Side chain substitutions in a minibinder for the potassium transporter Trk

The target is the potassium transporter Trk from Bacillota, possibly a single domain of it: MSKSFLIIGLGRFGQSTARMLTTLGHEVLAVDKRADRVSAVKDSVLHAVQADTTDERAVSQLGIRNFDCVVICIGDDIRASVLATVLCREMGAKKIVAKAQDDLHQKLLIKTGADRVVQPEHDGGIRLARSLVSDGVLDALDLSEEYSIHEVPVPRDWVNHSLAQIDVRNRYGLSIIALRRDGHVTVNINPNDPFHTDDSIYLLGDDASLDRFN

The starting binder, our first reference, is: SEEKEEEIEELEEDLMDWIYAYAFAVAQSQKPAEDEDEEKQEKQFKEFAKRLLKGIEETQEEIEEVKAQ

Every structure and binding outcome here is predicted from models of the complex, and none is measured.

The binder's D17 forms a salt bridge with target K107, and its A21 rests against target K111. So if I introduce D17E and A21M, does predicted binding go down? Yes, it drops, and the mutant cannot be placed reliably on the target. Methionine may crowd a space suited to alanine, though the longer acid could also be responsible.

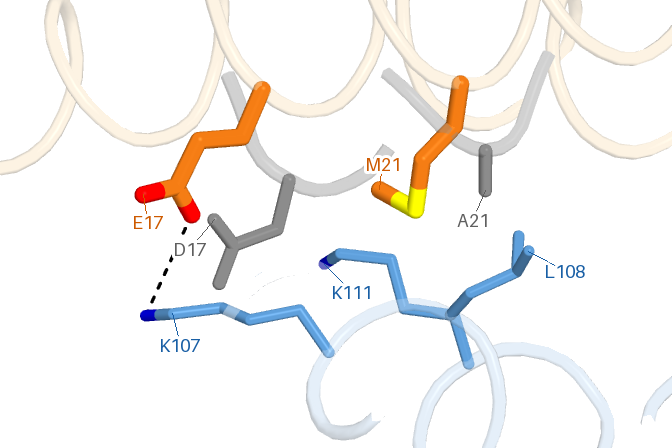
D17E and A21M near target K107, L108 and K111, with old side chains in gray, new ones in orange and target residues in blue. These views use one predicted model apiece and draw its polar contacts as dashes; the description keeps to bonds found in a majority of the models.

On the binder's second helix, F45 touches target R79 and L83, while F48 touches target V86 and T112. Can F45Y with F48L be regarded as beneficial? No, the pair is predicted to be detrimental, and the binding arrangement is uncertain. Burying tyrosine's hydroxyl could be costly, but this mutant cannot separate the two substitutions.

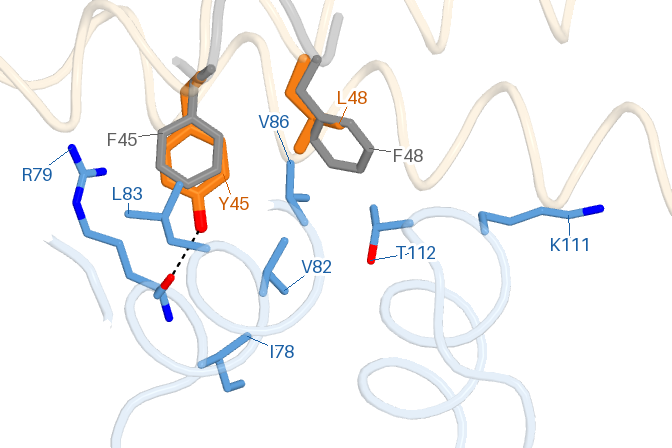
F45Y and F48L with target residues including R79, L83, V86 and T112.

D14, on the binder's first helix, pairs with the positive charge of target K111. If we swap in D14W, does the binder hold on any differently? Yes, its predicted hold weakens. No dependable pose emerges, but giving up a salt bridge for a bulky, neutral ring is a plausible cause.

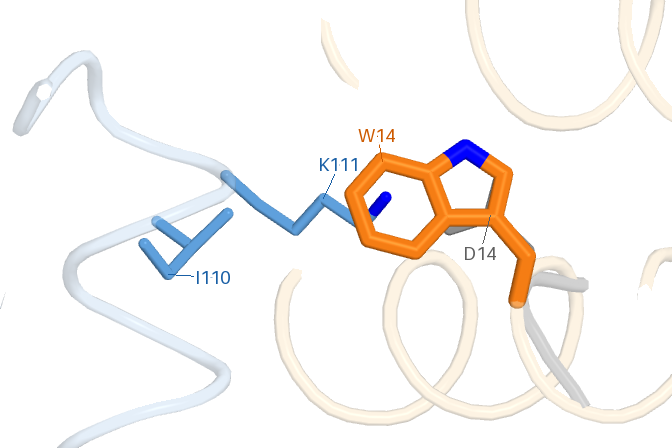
D14W laid onto the reference pose, beside target I110 and K111.

The binder's L52, on the second helix, only grazes target K111. Might you tell me whether L52W makes a weaker binder? Yes, a weaker one is predicted. Its contacts are unresolved, so I can only suggest that tryptophan needs more room than this position offers.

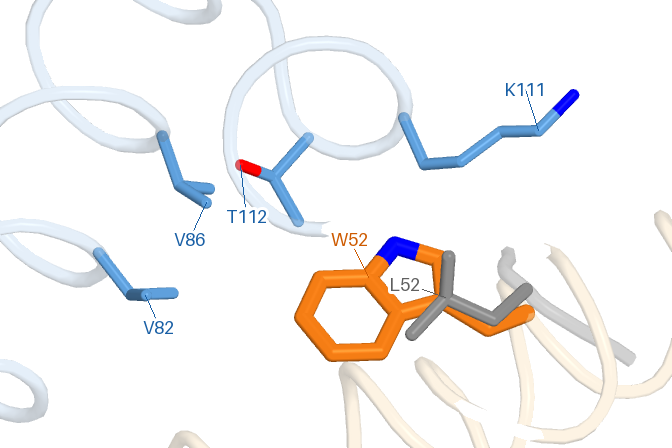
L52W with target V82, V86, K111 and T112.

Binder F24 lies against the target's hydrophobic I78, V82 and L108, and binder Q44 against target L83. Is the mutant with F24W and Q44E stronger or weaker than the reference? Neither; it is predicted to bind about equally, so the reference stays.

W24 keeps the old partners and adds target R79, and binder F48 gains target K111. E44 touches target L83 and L87 but brings negative charge near the target's E56 and E90. Extra packing and repulsion may cancel.

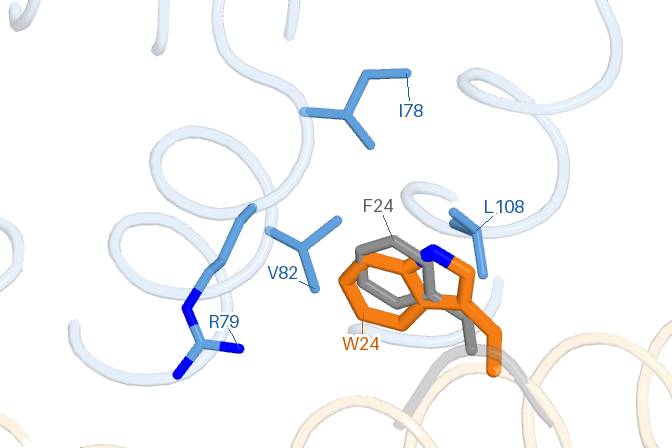
F24W among target I78, R79, V82 and L108.

E42, on the binder's second helix, makes only glancing contact with target R79. So if I introduce E42N, does predicted binding go down? No, it goes up, and this mutant becomes the reference. N42 hydrogen bonds to R79, and binder F45 gains contact with target V82. A well-placed neutral amide seems to be worth more here than an opposite charge that hardly engages the arginine.

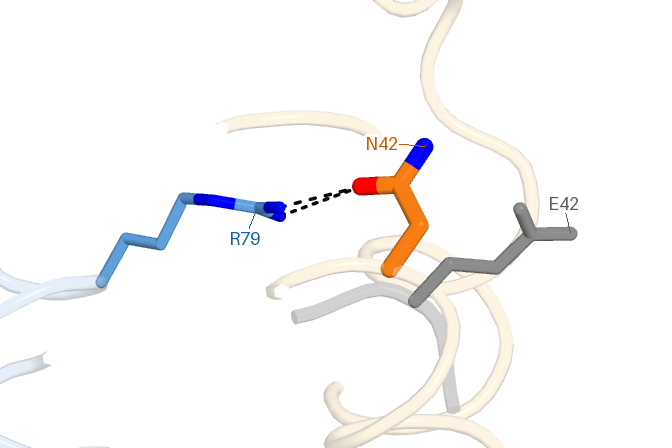
E42N beside target R79.

One helical turn earlier, binder E38 also just brushes target R79. Can E38R be regarded as beneficial? No, it is predicted to be severely detrimental. There is no trustworthy pose to inspect, but reversing the charge probably sets one arginine repelling another, close to where the binder makes hydrogen bonds.

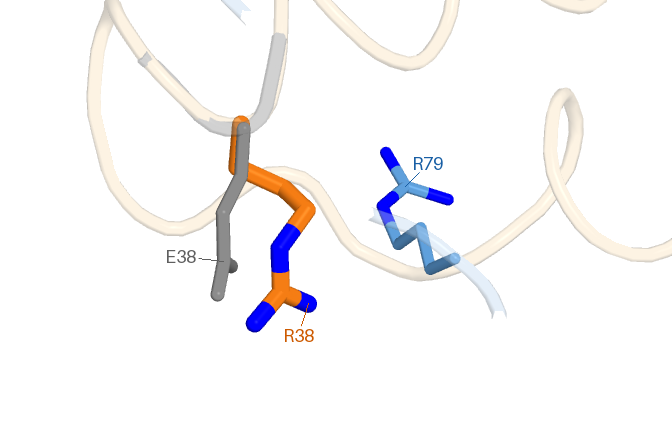
E38R laid onto the reference pose, beside target R79.

From the binder's first helix, Q28 hydrogen bonds to target R79, with backbone as well as side chain involved. If we swap in Q28F, does the hold change? Yes, the modelled binder loses some hold, and its placement becomes unclear. A phenyl ring cannot replace an amide's hydrogen bonding, which likely explains the decline.

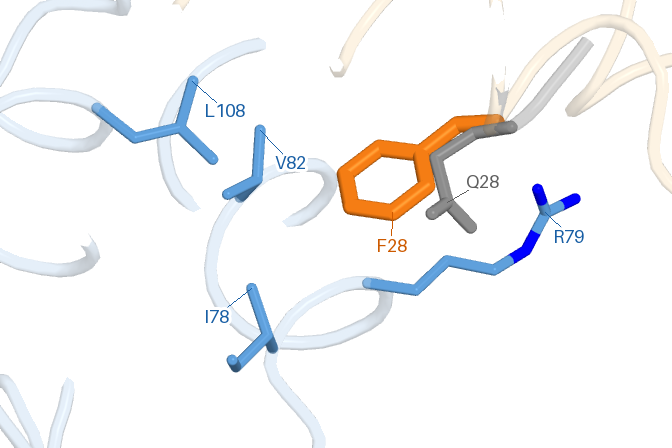
Q28F with target I78, R79, V82 and L108.

Binder A21 sits against target K111, and binder F45 now covers target R79, V82 and L83. Would you say A21R with F45Y makes a weaker binder? Yes, a far weaker one in the prediction, with no settled pose. Arginine could both crowd and repel K111, while the hydroxyl could disturb a largely nonpolar contact. Neither substitution is tested alone, so I cannot divide the blame.

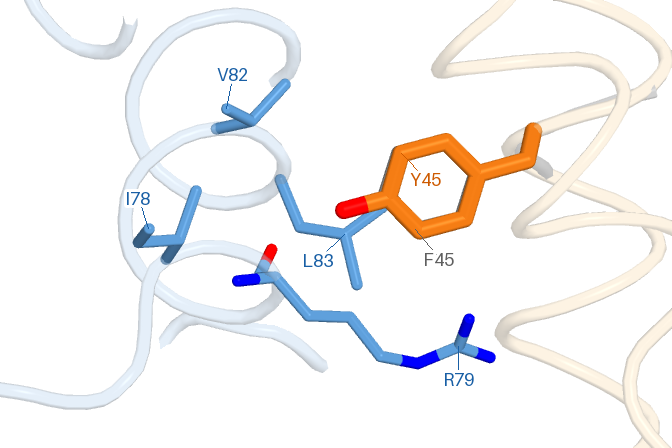
F45Y laid onto the reference pose, with target I78, R79, V82 and L83.

Binder Q41 hydrogen bonds to target T54 and R79 and leans on target L83, which binder F45 also covers. Which better describes Q41Y with F45E, stronger or weaker than the reference? Much weaker, by prediction. The new contacts cannot be read with confidence. Glutamate would put a charge against hydrophobic side chains, and tyrosine may fit poorly in glutamine's place; either could do the damage.

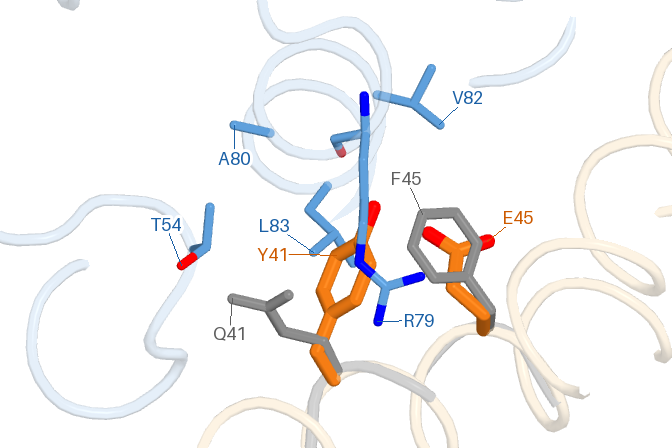
Q41Y and F45E laid onto the reference pose, with target residues including T54, R79, V82 and L83.

D37, early in the binder's second helix, has no consistent partner on the target. So if I introduce D37L, does predicted binding go down? No, it rises, and the reference now carries D37L along with E42N.

L37 settles against target D55. Elsewhere, binder K31 is no longer near the like charge of target R79, and binder Y20 loses contact with target L108. The gain may come from adding packing while removing an acid from the neighbourhood of the target's D52 and D55.

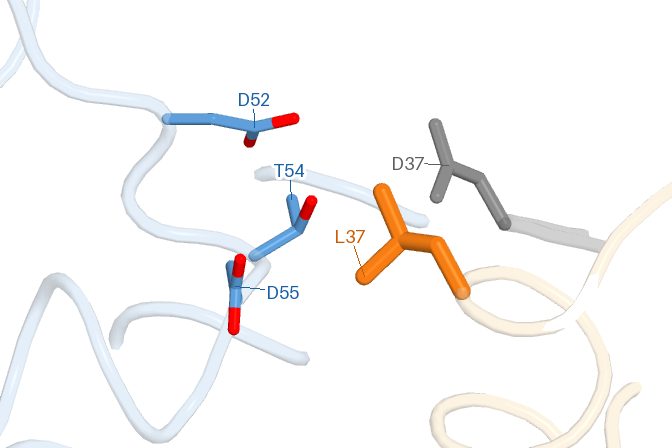
D37L beside target D52, T54 and D55.

In this reference, binder Q44 hydrogen bonds to target E56, and binder F48 meets target V86 and T112. Can Q44L with F48L be regarded as beneficial? Yes, the pair is predicted to be beneficial, and both substitutions join the reference.

L44 contacts target L87, L48 retains V86 and T112, and binder L52 now rests against target K111. Leucines appear to suit this mostly nonpolar surface, though neither earns the credit alone. F48L also featured in the weaker pairing with F45Y, which casts some suspicion on the tyrosine.

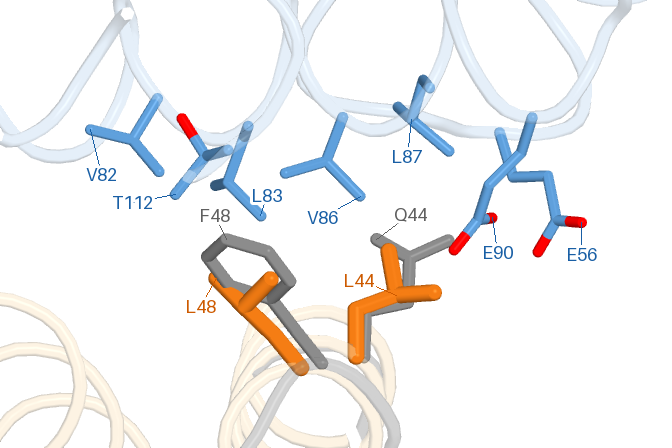
Q44L and F48L with target residues including E56, V86, L87 and T112.

Return to binder Q41, with its hydrogen bonds to target T54 and R79. If we swap in Q41V alone, does the binder hold on differently? Yes, it loses much of its predicted hold, and no clear pose remains. Valine is short, has no polar group and is less comfortable in a helix, so lost hydrogen bonds are a likely part of the cause.

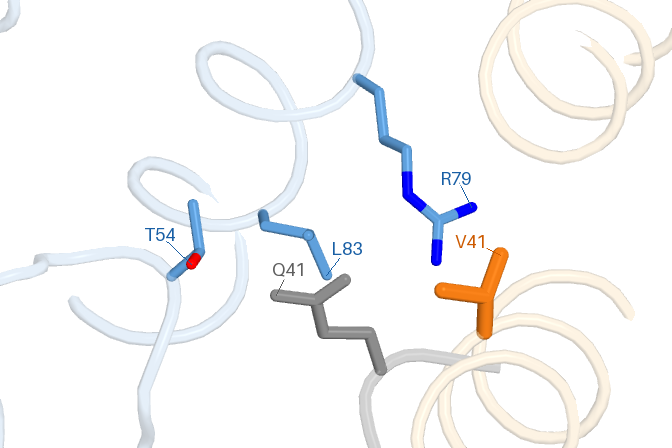
Q41V laid onto the reference pose, with target T54, R79 and L83.

Farther along that helix, binder R51 forms a salt bridge with target E90. I wonder, does R51M make a weaker binder? Not weaker, just about equivalent in the prediction, and we keep R51. Methionine gives up the bridge and only skims target K111, suggesting that this charge pair contributes little overall.

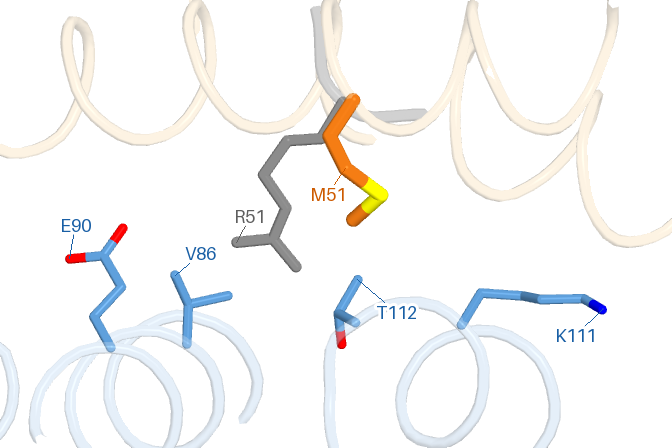
R51M with target V86, E90, K111 and T112.

Binder D17 both lies against target K107 and pairs with its charge. Is the D17Y mutant stronger or weaker than the reference? Neither; computed binding is comparable, and D17 stays. Tyrosine contacts target L104 and K107, so broader packing may make up for the missing salt bridge.

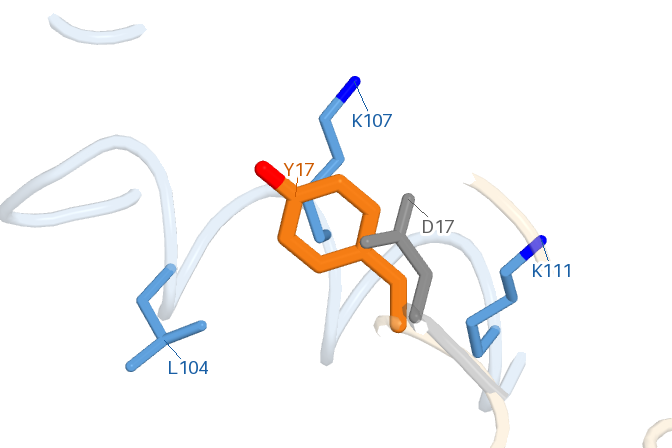
D17Y with target L104, K107 and K111.

Next door, binder W18 lies along target K111. So if I introduce W18D, does predicted binding go down? Yes, it drops. D18 keeps the contact and even adds a salt bridge to K111, but binder L48 loses target V86 and binder L52 loses K111. The large ring may help seat the second helix in a way that a charge pair cannot.

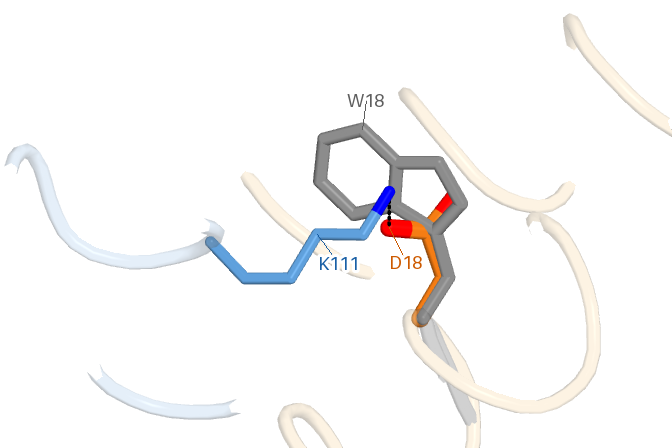
W18D beside target K111.

Binder A21 meets that same target lysine from within the first helix. Can A21P be regarded as beneficial? No, it is predicted to be detrimental. P21 touches target L108 and K111, but the salt bridges from binder D14 and R51 to target K111 and E90 disappear, as does binder L48's contact with target V86. Proline lacks the backbone hydrogen that a helix uses, so it may distort the helix and shift the interface.

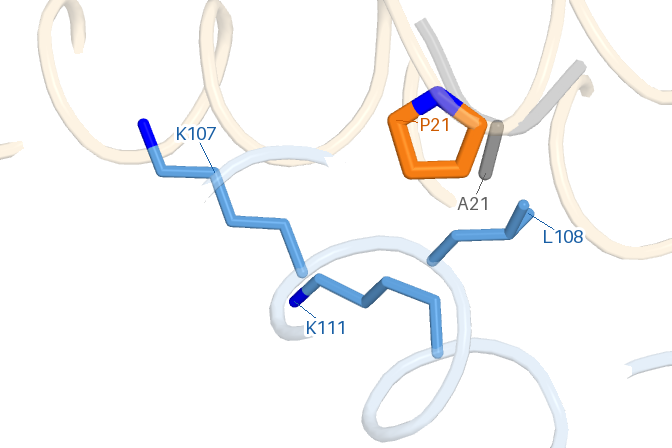
A21P with target K107, L108 and K111.

Consider again binder Q41, which bonds to target T54 and R79 and touches target L83. Might you tell me whether Q41H makes a weaker binder? Not weaker; it is predicted to be roughly equivalent, and Q41 stays. Histidine loses the bond to R79 but hydrogen bonds to both the backbone and side chain of T54 and keeps L83, while binder E47 comes near the like charge of target E90. Unlike valine, it seems to preserve enough of glutamine's polar role.

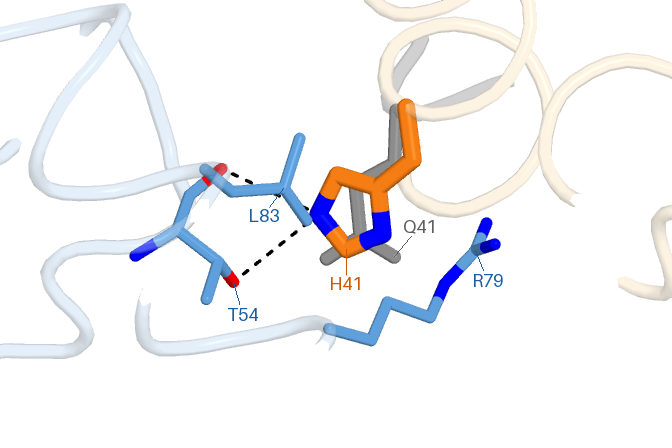
Q41H with target T54, R79 and L83.

The best design in the series carries D37L, E42N, Q44L and F48L. It has a confidently modelled interface and is predicted to bind far better than the start. Its sequence is: SEEKEEEIEELEEDLMDWIYAYAFAVAQSQKPAEDELEEKQNKLFKELAKRLLKGIEETQEEIEEVKAQ

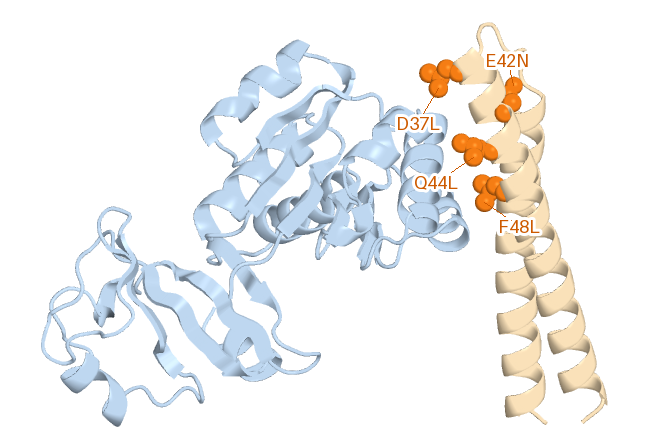
The whole final complex, with the target in pale blue, the binder in pale orange and side chains that differ from the start as orange spheres.

So what does this target want from a binder? Around target R79 and T54, the predictions favor neutral hydrogen bonding side chains: the binder's Q28, Q41 and N42, with histidine tolerated at 41. Over target I78, V82, L83, V86, L87 and L108, they favor hydrophobic cover from binder F24, F45 and the pair L44 and L48. Near target D55, they prefer leucine to aspartate at binder position 37.

Around target K111, the predictions favor keeping the binder's acidic D14, large W18, small A21 and medium-sized L52, whereas the salt bridges from binder positions 17 and 51 appear replaceable. In the binder, they argue against arginine at 38, valine at 41, aspartate at 18, proline at 21 and bulky rings at 14, 28 or 52. Large residues at 21 and polar ones at 45 also look unfavorable, though that evidence comes only from paired substitutions.